Biochemist: What is the starting design, and how does it sit? Here are the sequences.

Target, a nucleoplasmin-like domain-containing protein from Daphnia: MSFAVVIRCDGESHYTKPLGASVHISKAYLEISEPLKDGETITLLRNKPSLGGGVTCARFNKNRDEVSLDLTFPVEKKYTLFVGANDHPSARIHLTGSFIVEPSTLSVVRSHMHPLHHH

Starting minibinder: QFKNKLPLFYSKEYGFSPEIMLLIQLAFNGNKEAAEILKEEMKKDKKFAKRFKEFLKEQEKLAAQ

Structural biologist: A binder loop lies along the target strand carrying A4 and V6. Binder helix 1 covers target P18, F99 and V109, while helix 2 meets the target helix bearing L106, R110 and M113. All structures and effects here come from computation, not experiment.

Biochemist: What happens with Y10->F, S11->T, K12->G and Q25->A together?

Structural biologist: Predicted affinity is higher, and this variant becomes the template. The pose shifts. Where serine hydrogen-bonded to the target's H14 backbone, T11 bonds to target V6, R8 and S13 and packs against H14 and Y15. F10 keeps target V6 but loses R8 and R92, G12 leaves target E12, and A25 retains only target F99. Threonine suits extended backbones and may anchor the loop, but no single mutation can take the credit.

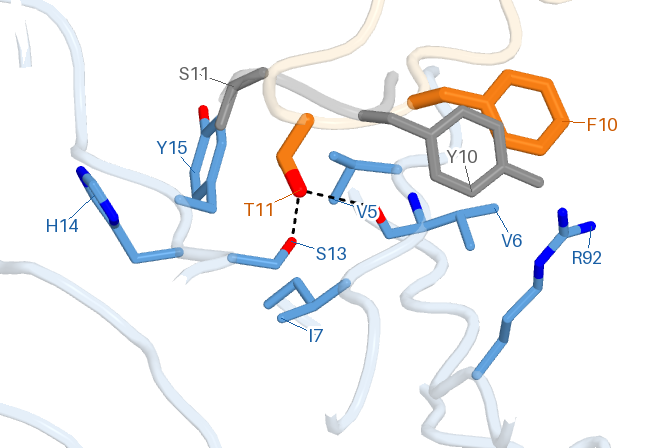
S11->T and Y10->F near target V6, H14, Y15 and R92, with old side chains gray, new ones orange and target residues blue. Here and below, any dashes link polar atoms that lie close in one sampled model; only those that persist from model to model count as bonds in the text.

Biochemist: And T11->R, S17->H, E40->Q and E41->I?

Structural biologist: Predicted affinity is far lower, with no reliable binding pose, so the template stays. In it, T11 and S17 hydrogen-bond to the target, E40 pairs with target R110, and E41 touches target M113 and P115. Arginine may be too long for threonine's place, and glutamine cannot form the salt bridge, but their effects cannot be separated.

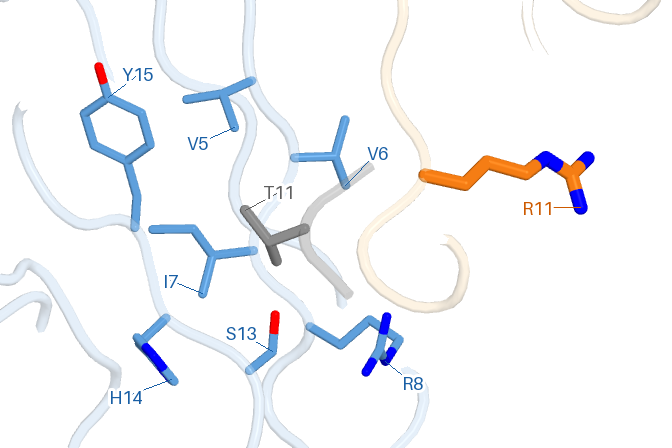
T11->R, laid onto the template's pose, near target V6, R8, S13 and Y15.

Biochemist: What about L8->S?

Structural biologist: That lowers predicted affinity and is dropped. Leucine rests on target A4 and V6, whereas serine makes no lasting contact, and binder P7 also leaves target F3. A small polar group probably covers this nonpolar patch poorly.

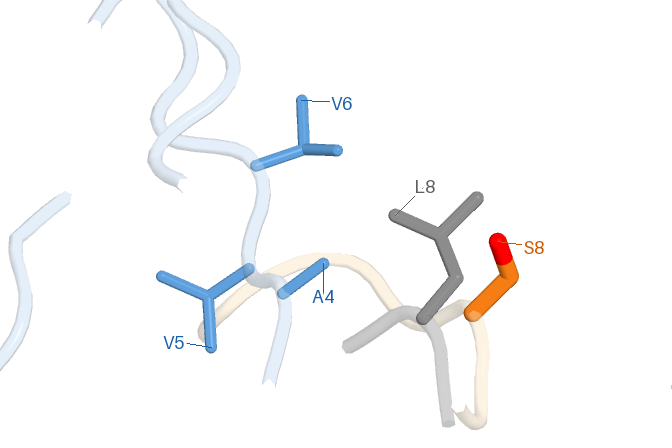
L8->S beside target A4, V5 and V6.

Biochemist: How does I37->W fare?

Structural biologist: Predicted affinity is lower, so isoleucine stays. Tryptophan keeps the packing on target R110 and M113 and adds H114, but binder G15 and S17 lose their hydrogen bonds to the target's H114–H117 stretch. The large ring may displace that segment.

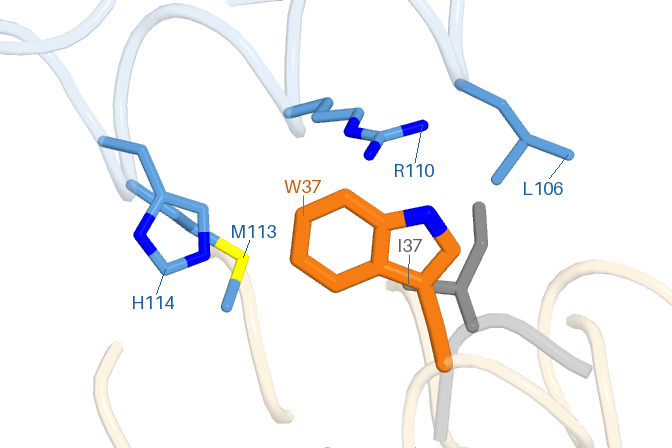
I37->W near target R110, M113 and H114.

Biochemist: What does P18->E do?

Structural biologist: It gives much lower predicted affinity and is set aside. Binder P18, in helix 1, nestles against target T16, P18 and H117; with glutamate, no dependable pose emerges. A flexible, charged chain may be a poor substitute for the compact ring.

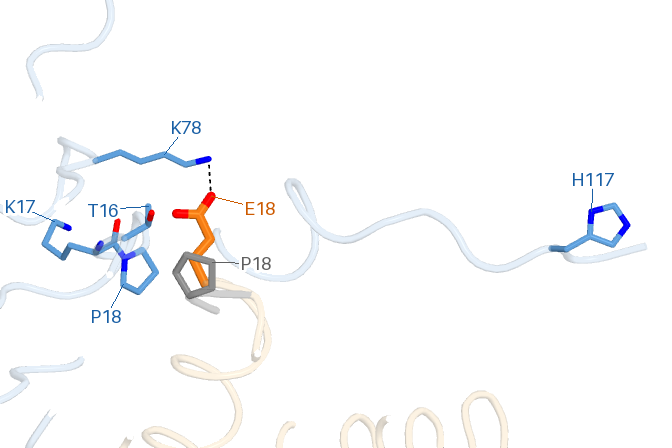
Binder P18->E near target T16, P18 and H117.

Biochemist: Suppose we combine F9->W, F10->W, T11->Y and L23->I.

Structural biologist: Predicted affinity falls sharply, the pose is uncertain, and the template stands. Its F9, F10 and T11 line the target's F3–V6 strand, and L23 lies on target V109 and M113. Bulkier rings could crowd the loop's backbone pairing, though the helix mutation may contribute too.

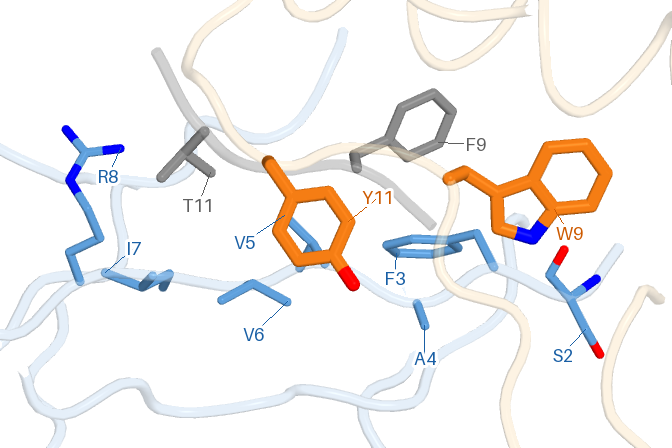
F9->W and T11->Y, laid onto the template's pose, along target F3 to R8.

Biochemist: And P18->K?

Structural biologist: Predicted affinity is far lower here, so proline remains. No credible pose replaces its packing on target T16, P18 and H117. Since both charges fare badly, the likely need is for proline's shape, rigidity or nonpolar surface.

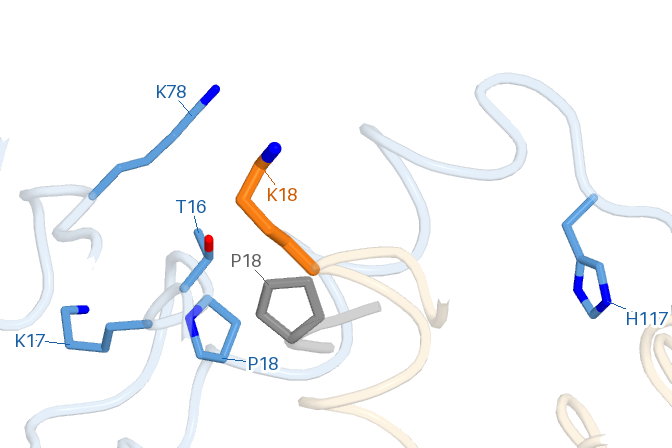
Binder P18->K near target T16, P18 and H117.

Biochemist: What comes of Y14->D?

Structural biologist: Predicted affinity is essentially unchanged, and the template is kept. This loop tyrosine only grazes target L116, and aspartate has no steady partner, although binder G12 gains a backbone hydrogen bond to target R8. The side chain seems peripheral.

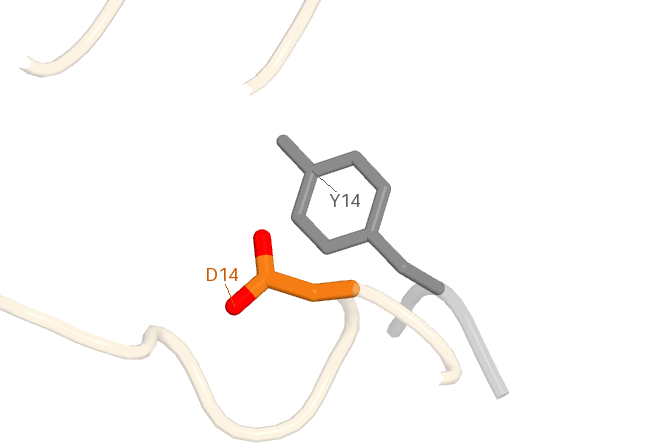
Y14->D, with no target residue close enough to draw.

Biochemist: What about reversing an earlier mutation, with F10->Y?

Structural biologist: It leaves predicted affinity about level, so F10 stays. Both rings lie on target V6, and tyrosine also reaches R92. Either seems adequate, which suggests that the first variant's gain came mainly from its other mutations.

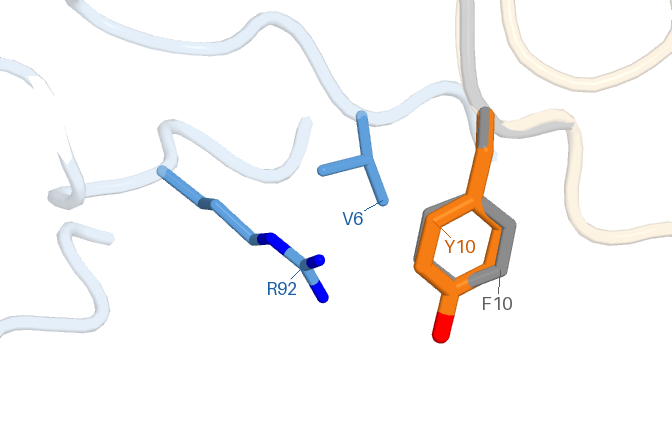
F10->Y beside target V6 and R92.

Biochemist: How does L38->I turn out?

Structural biologist: Predicted affinity rises, making this the new template. Neither side chain at this helix 2 position steadily touches the target. Elsewhere, binder L8 gains target F3 and A25 gains M1, while binder I20 and M21 lose target M113 and Y15, respectively. Altered packing inside the binder might be responsible, but the contacts give no direct explanation.

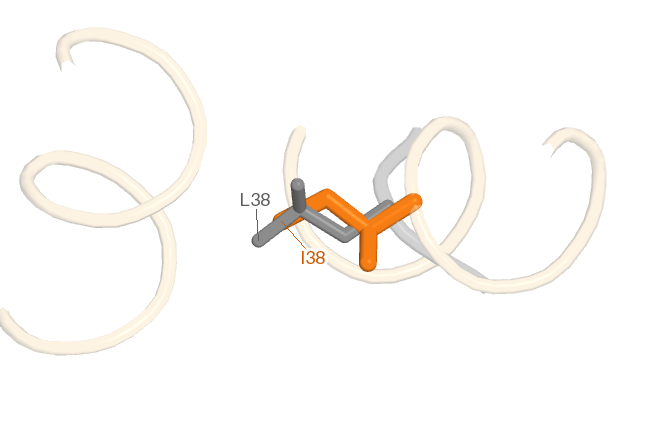
L38->I, with no target residue close enough to draw.

Biochemist: And P7->T, F9->Y, S17->T and L26->D together?

Structural biologist: Much lower predicted affinity, with no trustworthy pose, rules this variant out. In the template, P7 touches target S2 and F3, F9 touches target V6, and S17 bonds to the target backbone at H114 and P115. L26 packs against target M1 and L106, where a charged aspartate is plausibly costly, though that mutation is not isolated.

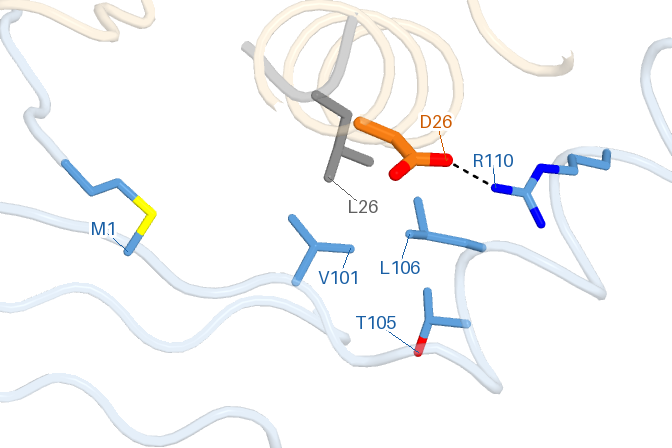
L26->D among target M1, V101, T105 and L106.

Biochemist: What is the effect of E33->I?

Structural biologist: Predicted affinity hardly moves, so glutamate is retained. Both side chains pack against target L106 from helix 2, so extra hydrophobicity apparently buys little. Binder T11 and L26 gain contacts, while F9, F10 and G15 lose some.

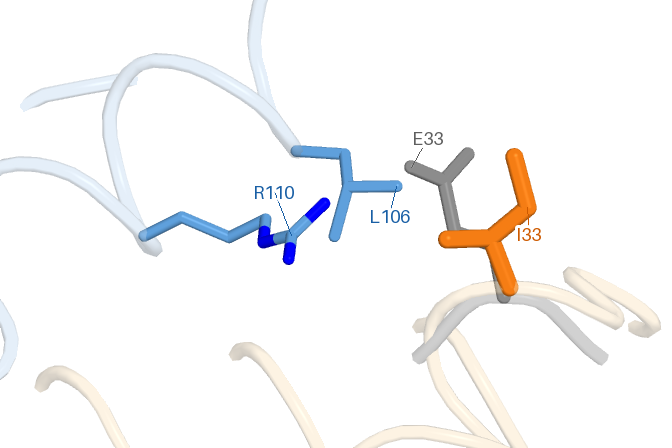
E33->I beside target L106 and R110.

Biochemist: What about F9->H?

Structural biologist: Higher predicted affinity makes this the template. Phenylalanine packed on target V6, while histidine merely brushes A4. The loop rearranges: binder T11 gains packing on target A4 and a backbone hydrogen bond to R92, and binder E19 reaches target H112. Binder P7 and L8 leave target F3, and F10 loses its backbone bond to V6. The smaller, more polar ring may help by letting its neighbors settle differently.

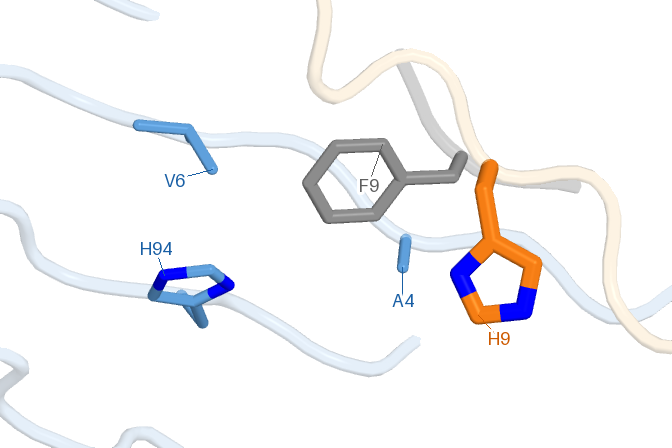
F9->H near target A4, V6 and H94.

Biochemist: How about P7->S, E19->I, M21->L and K44->Y?

Structural biologist: Predicted affinity drops steeply, no pose is convincing, and the template holds. Its E19 forms a salt bridge with target K78 and a hydrogen bond to the target's L19 backbone; isoleucine's side chain can do neither. P7 touches target S2, M21 makes only glancing contacts and K44 no steady ones. Losing E19 is a reasonable suspect, but unproven.

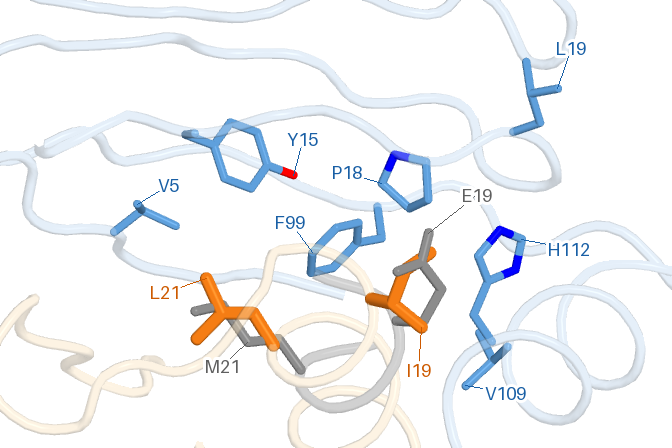
E19->I and M21->L near target Y15, P18, L19 and H112.

Biochemist: And G15->L?

Structural biologist: Predicted affinity is far lower, so glycine stays. Neither residue has a steady target contact, so the contacts do not explain it. Glycine allows backbone angles that leucine disfavors, and the loop may need them before helix 1.

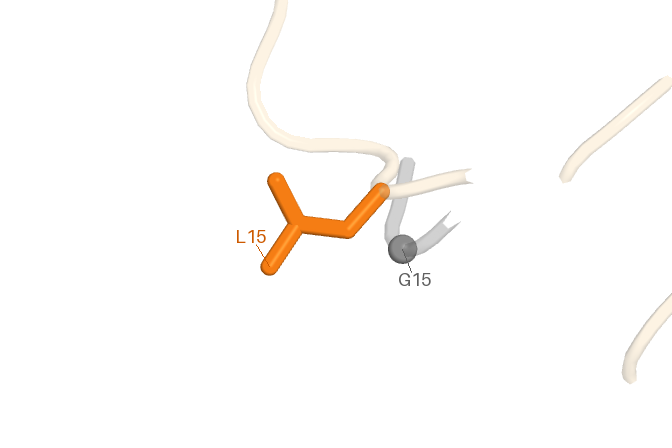
G15->L, with no target residue close enough to draw.

Biochemist: What does L8->W give?

Structural biologist: A large fall in predicted affinity, leaving the template as it is. L8 here pairs its backbone with target S2 and A4, whereas tryptophan only skims A4. The pose shifts: binder P7, F10 and T11 lose packing along that strand, while G15 and S17 regain bonds to the target's H114–H117 stretch. Taken with the serine result, this suggests a need for a medium-sized nonpolar residue.

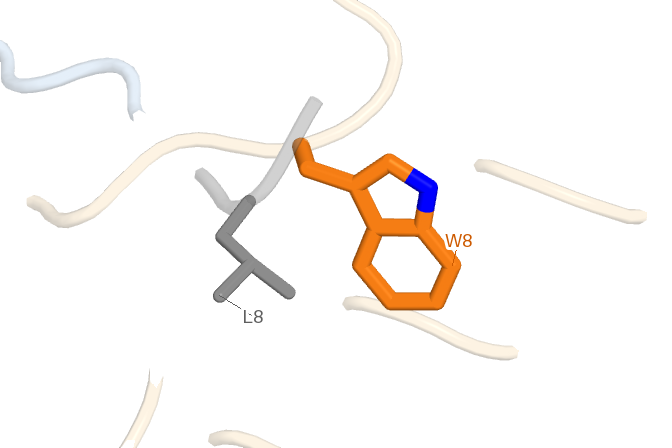
L8->W, with the old binder laid onto the new pose and no target residue close enough to draw.

Biochemist: Which design is best overall?

Structural biologist: The one carrying F9->H, Y10->F, S11->T, K12->G, Q25->A and L38->I. Its predicted affinity is far higher than the starting design's, and its interface is modelled with confidence.

Final sequence: QFKNKLPLHFTGEYGFSPEIMLLIALAFNGNKEAAEIIKEEMKKDKKFAKRFKEFLKEQEKLAAQ

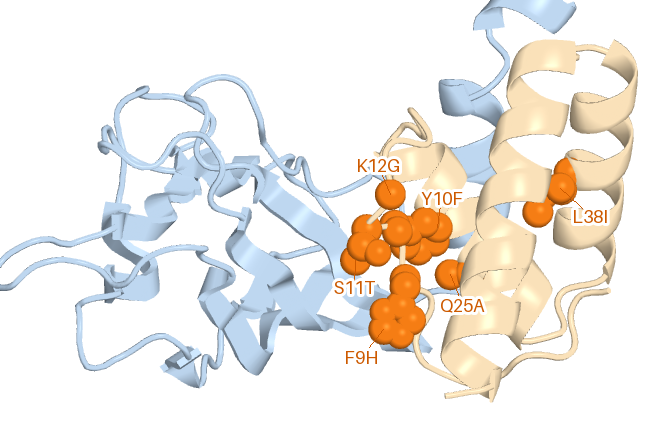
The final complex, with the target pale blue, the binder pale orange and side chains that differ from the start as orange spheres.

Biochemist: So what does this target want from a binder?

Structural biologist: The predictions favor a loop paired with the target's S2–V6 strand, with leucine at binder position 8, histidine over phenylalanine at 9, an aromatic ring at 10 and glycine at 15. T11 packs along that strand too, though it was never changed alone.

In helix 1, they favor proline at 18 against target T16 and P18. The best model also pairs binder E19 with target K78 and lays L22, L23, A25 and L26 over the largely nonpolar surface of target M1, F99, L106, V109 and M113, although these positions lack individual tests. Helix 2 does best with isoleucine at 37, against target R110 and M113, and at 38, away from the interface. Binder positions 14 and 33 look tolerant.

They argue against either charge at binder position 18, serine or tryptophan at 8, leucine at 15 and tryptophan at 37.